# Designing a helical minibinder against a helix-turn-helix type 11 protein

One glutamate stands out on this target: it is the only acidic residue in a site made mostly of greasy and basic side chains. The target is a helix-turn-helix type 11 domain-containing protein, and the binder is a 67-residue helical minibinder.

Target sequence: MSNEKESAPVSSGTLTQKKILISDLLHEGAEKGTTLAELVQLTGEDERSIRRRIQAERKAGKLILADCKNGYFLPTSTLDIQRFISSMSRRSREIAAISHAAEDALLKMTGQETLWGWQNG

Starting binder: SEENIKIARKLAKLFKKALKKLRKEGKFKSEDDMEEFKSAFTSVMVFLFKMNGLDEPAKEFEEVMNQ

Backbone model:
């Protein structure tokens, strides 16, 4: 016996139980970030579960950025990615040095003179 | 190329070493904070490699970061 599920146009209060991605709850732009506490409120899941879901979605190819002040957000353009890297590089000389080494390596690998056409480091 | 894969591996190892140093210096609030930072940065670097057509270096970088 198979249970056939027919679409029900009548409003019975039954919600669609599709798994919603954390990235589907996020907004574009750092200023519109969603904090971890807000994600807890939205999903009813604890912080650790949400962090693990974000990590899994990143591994599946979703580019989810994080800002410790604003929370999680989606990039609007490559400019948001550049700003994220600059922000992270400002936290530590070691991170900044490695970011420069990575840029230098990428330029050598591609033969380009600039990575994104950006004019300053 | 194999040289590009070796460079990507080396960069990932340098990143992991820097993360451990920052951890010891108290720059992360917790293990979860460090793992979030690592996850976000790894995702961005993989994206940058792939955006430049460097899929194999991207894969190697990600694999080393996840070790």
């Amino acid at each position: 016996m198979s249970n056939e599920k027919e679409s029900a146009p009548v409003s019975s209060g039954t919600l669609t139980q599709k798994k919603i991605l954390i990235s589907d709850l996020l907004h574009e732009g750092a200023e519109k970030g969603t904090t971890l506490a807000e994600l807890v409120q939205l999903t009813g899941e604890d912080e650790r579960s949400i962090r693990r879901r974000i990590q899994a979605e990143r591994k599946a190819g979703k580019l989810i950025l994080a800002d410790c002040k604003n929370g999680y957000f989606l990039p609007t353009s490559t400019l948001d990615i550049q700003r994220f890297i600059s922000s992270m590089s400002r936290r530590s000389r070691e991170i900044a040095a490695i970011s420069h080494a990575a840029e230098d390596a990428l330029l050598k690998m591609t033969g380009q003179e600039t990575l994104w056409g950006w004019q300053n480091g | 190329s194999e040289e590009n894969i070796k460079i990507a591996r080396k960069l990932a190892k340098l990143f992991k070493k820097a993360l451990k140093k920052l951890r010891k210096e108290g720059k992360f609030k917790s293990e979860d904070d460090m793992e979030e930072f690592k996850s976000a940065f790894t995702s961005v670097m993989v994206f940058l490699f792939k955006m430049n057509g460097l899929d194999e270096p991207a894969k190697e970088f990600e694999e080393v970061m996840n070790q």

That glutamate is target Glu94. Around it lie target Ile95, Ile98, Met88 and Phe84, then the small Ala101 and Ala102, with Arg51 and Arg58 at one edge and Met109 and Trp116 at another. Binder helices 1 and 2 make most of the contacts. Each mutant below is built on the current lead, meaning the best design so far. Nothing here was measured: the structures are modelled, and every effect on binding is read from how a structure prediction model scores the interface.

## 1. E36Q

Binder Glu36, on helix 2, forms a salt bridge with target Arg58 and also hydrogen-bonds to and packs against target Tyr72. The mutation keeps the size of the side chain but removes its charge.

The mutant is predicted to bind much more weakly, so the starting design remains the current lead. The model no longer settles on a placement for the binder, which leaves no new contacts to read. Losing the negative charge opposite Arg58 is a likely reason.

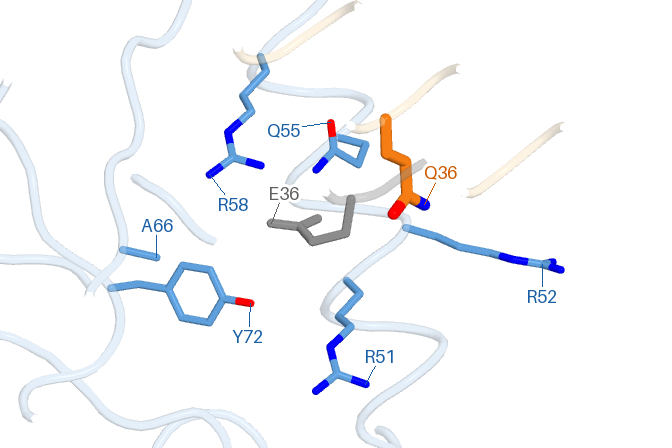
Close-up of E36Q, with the old side chain gray, the new one orange and target residues, including Arg58 and Tyr72, blue. Throughout, dashed lines are the polar contacts of just the one model drawn; the text counts only contacts that most of the models share.

## 2. L14E + F37M

Binder Leu14, on helix 1, packs on target Ile98. Binder Phe37, on helix 2, packs on target Met88 and Ile95. One mutation introduces a charge; the other swaps an aromatic ring for a flexible chain.

The pair is predicted to bind much more tightly and becomes the current lead. Glu14 still lies against Ile98, while Met37 packs on Met88 and Arg91 instead of Ile95. Elsewhere, binder Met51 lets go of target Trp116. These contacts don't account for so large a gain, and the two mutations can't be separated.

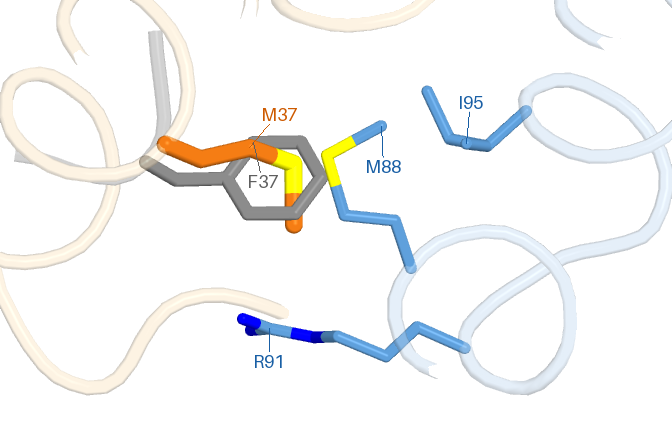
Close-up of F37M beside target Met88, Arg91 and Ile95.

## 3. A40Y + F47P

Both positions are on binder helix 2. Ala40 packs on target Phe84, and Phe47 packs on target Leu63 and Ile81. The mutations put a large aromatic residue at the first position and a proline at the second.

This mutant is predicted to be strongly deleterious, and the current lead stands. The model finds no placement it trusts, so neither new side chain has contacts worth interpreting. Proline's tendency to break helices could be enough to explain this, though the bulk of Tyr40 may also contribute.

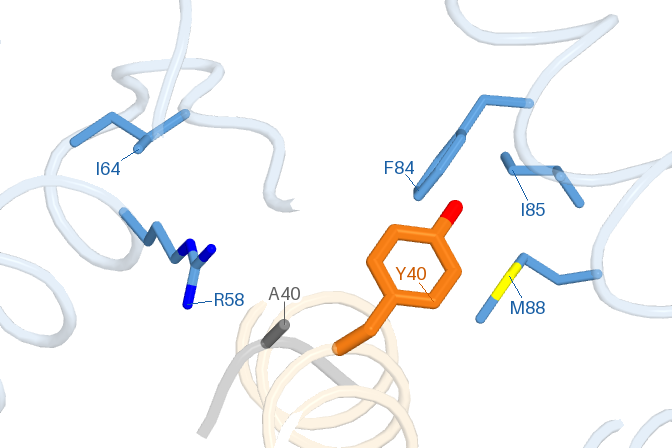
Close-up of A40Y near target Phe84, Ile85 and Met88.

## 4. A18Y + L48F

Binder Ala18, on helix 1, sits near target Glu94, Ile95 and Ile98 without packing firmly on any of them. Binder Leu48, on helix 2, packs on target Ile81, Leu106 and Trp116. Both mutations add an aromatic ring.

Binding is predicted to be much weaker, and the current lead is kept. Tyr18 does pack on Ile98, and Phe48 gains Leu115 while giving up Ile81. Nearby, binder Phe15 loses Ile95 and binder Lys21 no longer packs on Glu94. The added bulk may be pushing neighbors out of place, but the contacts don't show which ring matters more.

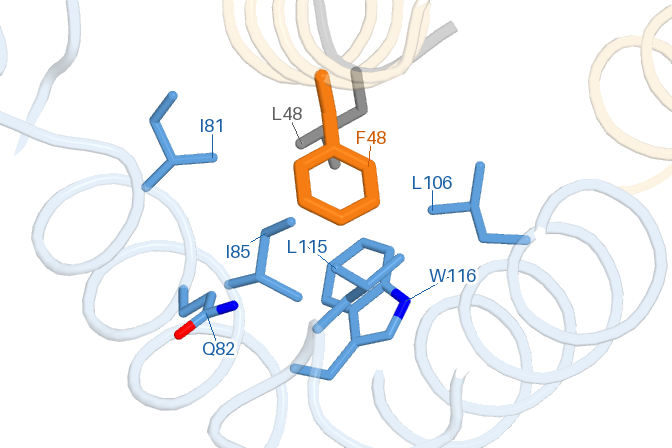
Close-up of L48F beside target Ile81, Leu106, Leu115 and Trp116.

## 5. K21Q + D32F

Binder Lys21, on helix 1, packs on target Glu94 and forms a salt bridge with it. Binder Asp32, on helix 2, forms salt bridges with target Arg51 and Arg52 and packs on Arg51. Each mutation removes a charge.

The mutant is predicted to bind more weakly, so it is not carried forward. Gln21 stays near Glu94 but makes little contact, and Phe32 still packs on Arg51. Binder Phe15 picks up target Met88. The loss of opposite-charge pairs at both sites probably outweighs that, although the share of each is unknown.

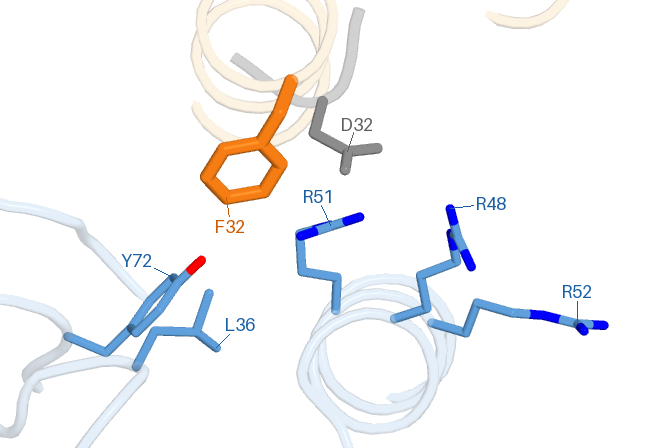
Close-up of D32F near target Arg48, Arg51 and Arg52.

## 6. M45L

Binder Met45, on helix 2, packs on target Ala102. The mutation exchanges one hydrophobic side chain for a more compact one.

M45L is predicted to be beneficial and becomes the current lead. Leu45 keeps the contact with Ala102. Around it, binder Ile7 gains target Lys108, and binder Phe41 moves from target Met88 to Ile85. The branched leucine may simply suit the small alanine better, but the contacts explain the gain only in part.

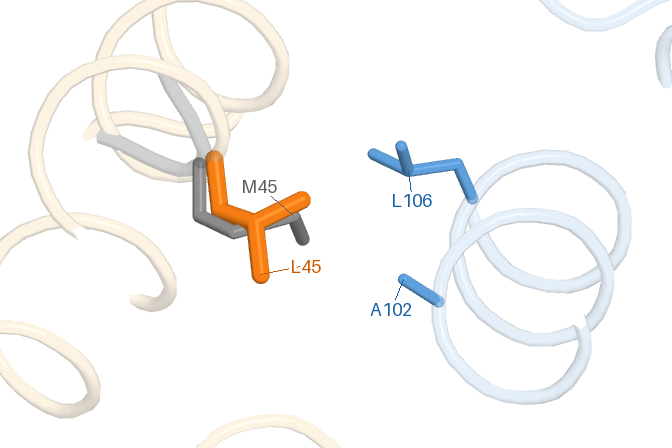
Close-up of M45L against target Ala102 and Leu106.

## 7. L22M + S43A

Binder Leu22, near the end of helix 1, packs on target Ser92 and Ile95. Binder Ser43, on helix 2, packs on target Arg58. The first mutation gives a longer, more flexible chain; the second removes a hydroxyl group.

Together they are predicted to bind more tightly, and this mutant is the new current lead. Met22 keeps both earlier contacts and adds Glu94, while Ala43 still packs on Arg58. Binder Ala18 now packs on target Ile98, and binder Lys27 forms a salt bridge with Glu94. Methionine's extra reach is a plausible reason, but S43A can't be ruled out as the source.

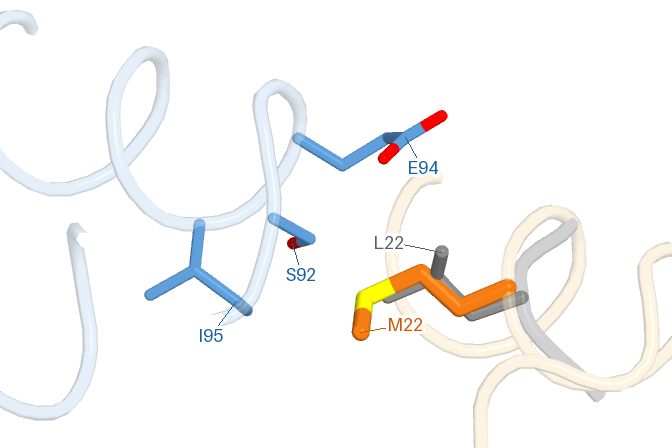
Close-up of L22M beside target Ser92, Glu94 and Ile95.

## 8. F15L + E62A

Binder Phe15, on helix 1, packs on target Ile98. Binder Glu62, on helix 3, only comes near target Lys59. The mutations trade an aromatic for an aliphatic side chain and remove a peripheral charge.

The pair is predicted to be neutral, and the current lead does not change. Leu15 still packs on Ile98, and Ala62 has no lasting contact with the target. Small rearrangements follow: binder Ala18 gains Glu94 as binder Met22 loses it, and binder Phe41 trades Ile85 for Met88. Both residues at position 15 are hydrophobic, which probably suffices against an isoleucine.

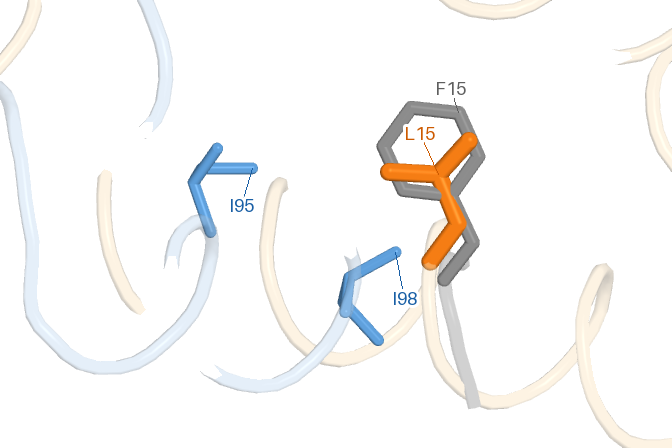
Close-up of F15L beside target Ile95 and Ile98.

## 9. A40G + N52P

Binder Ala40 packs on target Phe84, and binder Asn52, near the end of helix 2, packs on target Thr110. The mutations bring in glycine and proline.

The mutant is predicted to bind much more weakly, leaving the current lead in place. Gly40 is close to Arg58, Phe84 and Met88 but hardly engages them, and Pro52 loses Thr110. At the far end, binder Asn4 and Ile7 both lose target Met109, while new contacts to Ile95 form through binder Phe15 and Ala18. Since glycine and proline both tend to destabilize helices, a disturbed helix 2 is a reasonable guess.

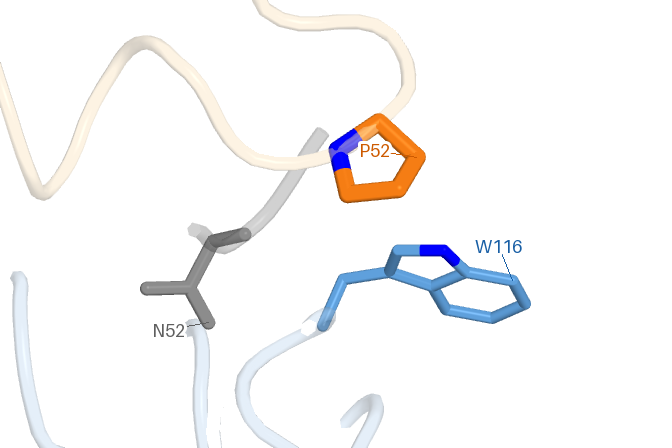
Close-up of N52P near target Trp116, with the old binder laid onto the new pose.

## 10. L11Y + A40L

Binder Leu11, on helix 1, packs on target Ala101 and Ala102, while binder Ala40 packs on target Phe84. Both mutations enlarge the side chain.

Predicted binding is weaker, and the current lead holds. Tyr11 keeps both alanines, and Leu40 even adds Arg58 and Leu65 to Phe84. Against that, binder Asp33 loses its salt bridge with target Arg91. Extra contact evidently doesn't guarantee a better prediction, and crowding is one possible cause.

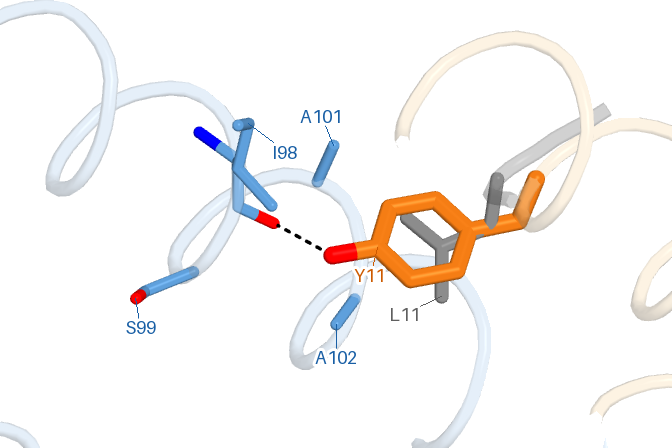
Close-up of L11Y near target Ile98, Ser99, Ala101 and Ala102.

## 11. F15L

Here the mutation at binder position 15 is made alone. In the current lead, Phe15 packs on target Ile98.

It is predicted to make no real difference, so the current lead stays. Leu15 packs on Ile98 as before. Contact with target Glu94 passes from binder Met22 to binder Ala18. The aromatic ring seems dispensable here, presumably because leucine is hydrophobic enough.

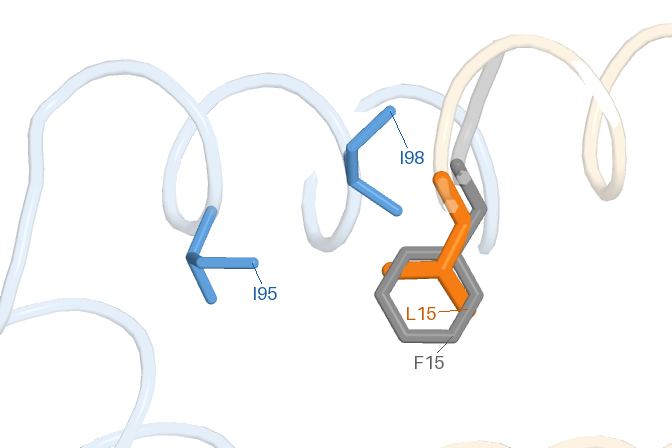
Close-up of F15L on its own, with target Ile95 and Ile98.

## 12. D32Y

In the current lead, binder Asp32 packs on target Arg51 and forms a salt bridge with it. The mutation replaces the acid with a large, uncharged aromatic.

D32Y is predicted to be deleterious and is dropped. Tyr32 still packs on Arg51, but the salt bridge is gone. With no second mutation to blame, the missing negative charge is the likely reason.

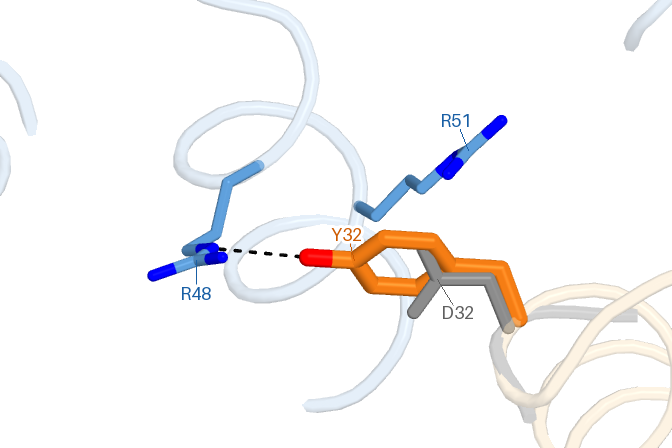
Close-up of D32Y beside target Arg48 and Arg51.

## 13. F15L + P57G

Binder Phe15 packs on target Ile98, and binder Pro57, on helix 3, packs on target Met109. The second mutation strips away nearly the whole side chain.

The result is predicted to be neutral, and the current lead remains. Leu15 holds Ile98, whereas Gly57 merely sits near Met109. Binder Ala18 gains Glu94, and binder Phe41 swaps Ile85 for Met88. The Pro57 contact probably contributes little, since other binder residues also cover Met109.

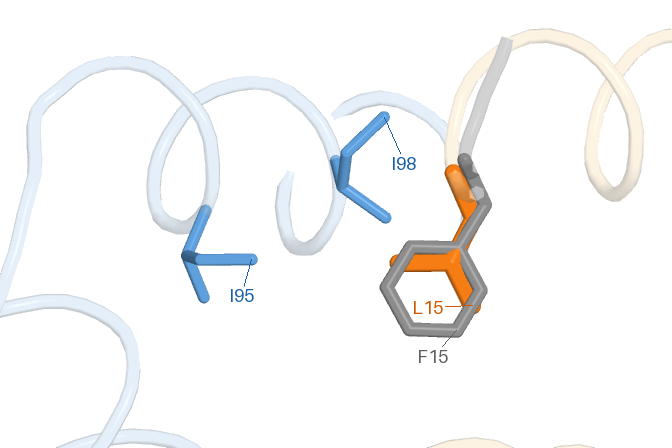
Close-up of F15L from the F15L + P57G mutant, with target Ile95 and Ile98.

## 14. K21H + F41R

Binder Lys21 packs on target Glu94 and forms a salt bridge with it. Binder Phe41, on helix 2, packs on target Ile85 and Ile98. The mutations weaken one basic residue and place another in a greasy area.

This mutant is predicted to bind more weakly and is not adopted. His21 packs on Glu94 and hydrogen-bonds to it, but the salt bridge is lost. Arg41 keeps Ile85, loses Ile98 and hydrogen-bonds to target Ser99. A charged side chain among isoleucines is a likely cost, though K21H may share the blame.

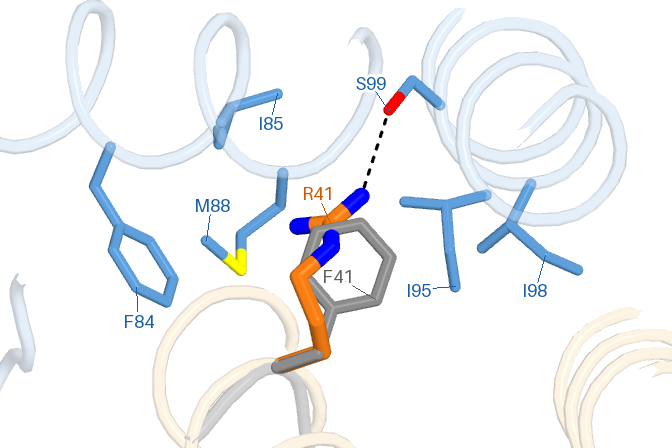
Close-up of F41R near target Ile85, Ile98 and Ser99.

## 15. L11Y + F47V

Binder Leu11 packs on target Ala101 and Ala102, and binder Phe47 packs on target Leu63 and Ile81. One side chain grows and the other shrinks.

Binding is predicted to be much weaker, so the current lead is retained. Tyr11 keeps both alanines, adds Ile98 and hydrogen-bonds to that residue's backbone. Val47 reaches only Leu63, and binder Lys21 loses its salt bridge with Glu94. The smaller valine probably fills less of the space near Ile81, but L11Y can't be cleared.

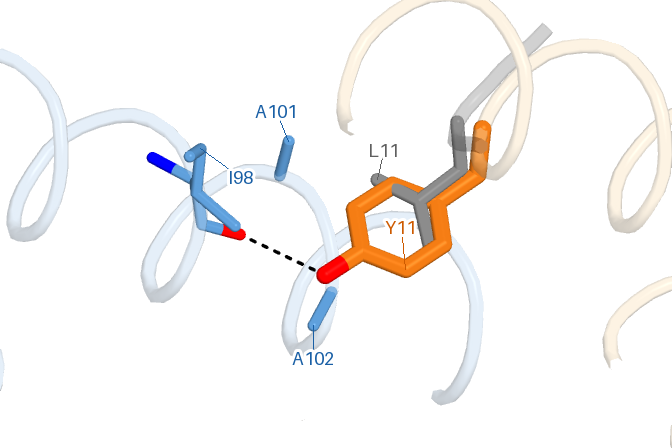
Close-up of L11Y beside target Ile98, Ala101 and Ala102.

## 16. N4I

Binder Asn4, near the start of helix 1, packs on target Met109. The mutation makes this edge position hydrophobic.

N4I is predicted to be neutral, and the current lead is unchanged. Ile4 keeps Met109 and adds target Ala105, but binder Ile7 loses Met109. Further along the helix, several contacts with Ile95 and Ile98 form, while binder Ala18 loses Ile98. The gains and losses may roughly cancel.

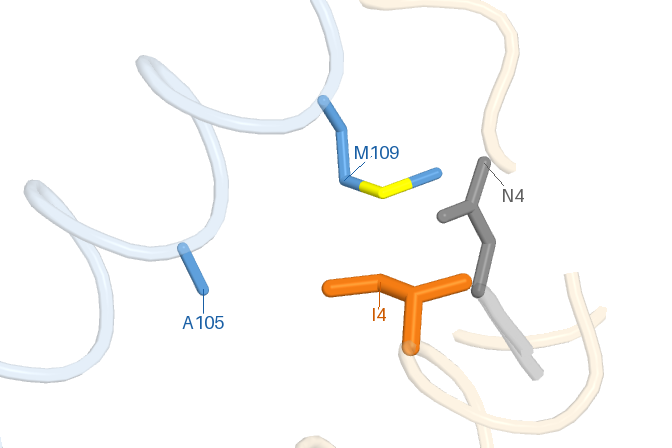
Close-up of N4I beside target Ala105 and Met109.

## The final design

The best design is the mutant from trial 7, which carries L14E, F37M, M45L, L22M and S43A. It is predicted to bind much more tightly than the start, with a confidently modelled interface.

Final binder: SEENIKIARKLAKEFKKALKKMRKEGKFKSEDDMEEMKSAFTAVLVFLFKMNGLDEPAKEFEEVMNQ

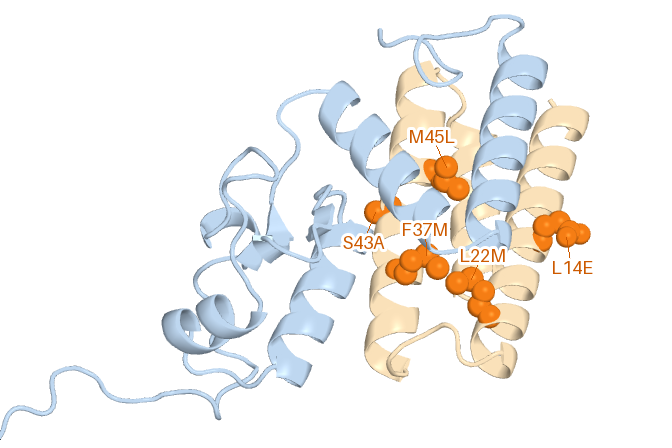
The whole final complex, with the target pale blue, the binder pale orange and the side chains that differ from the start shown as orange spheres.

## What this target wants from a binder

The predictions favor acids facing the target's arginines. Position 36 should stay Glu opposite Arg58 and Tyr72, since even the similar-sized Gln fails, and position 32 should stay Asp opposite Arg51. Target Glu94 calls for the reverse: Lys at position 21 looks best, although both of its replacements were tested alongside another mutation.

The center wants hydrophobic side chains of the right size. Leu at position 45 suits Ala102, and Phe or Leu serves equally at position 15 against Ile98. Met at positions 22 and 37 belongs to winning pairs, so its own share is unproven. Phe is the safer choice at positions 41 and 47, as is Leu at 11 and 48, but all of these rest on paired mutations.

Position 40 seems to want Ala: Tyr, Leu and Gly all appear in losing pairs. Avoid proline within helix 2, and be wary of adding bulk at position 18. Position 4 tolerates change, and positions 57 and 62 appear to as well, so effort is better spent on the arginines, Glu94 and the hydrophobic center.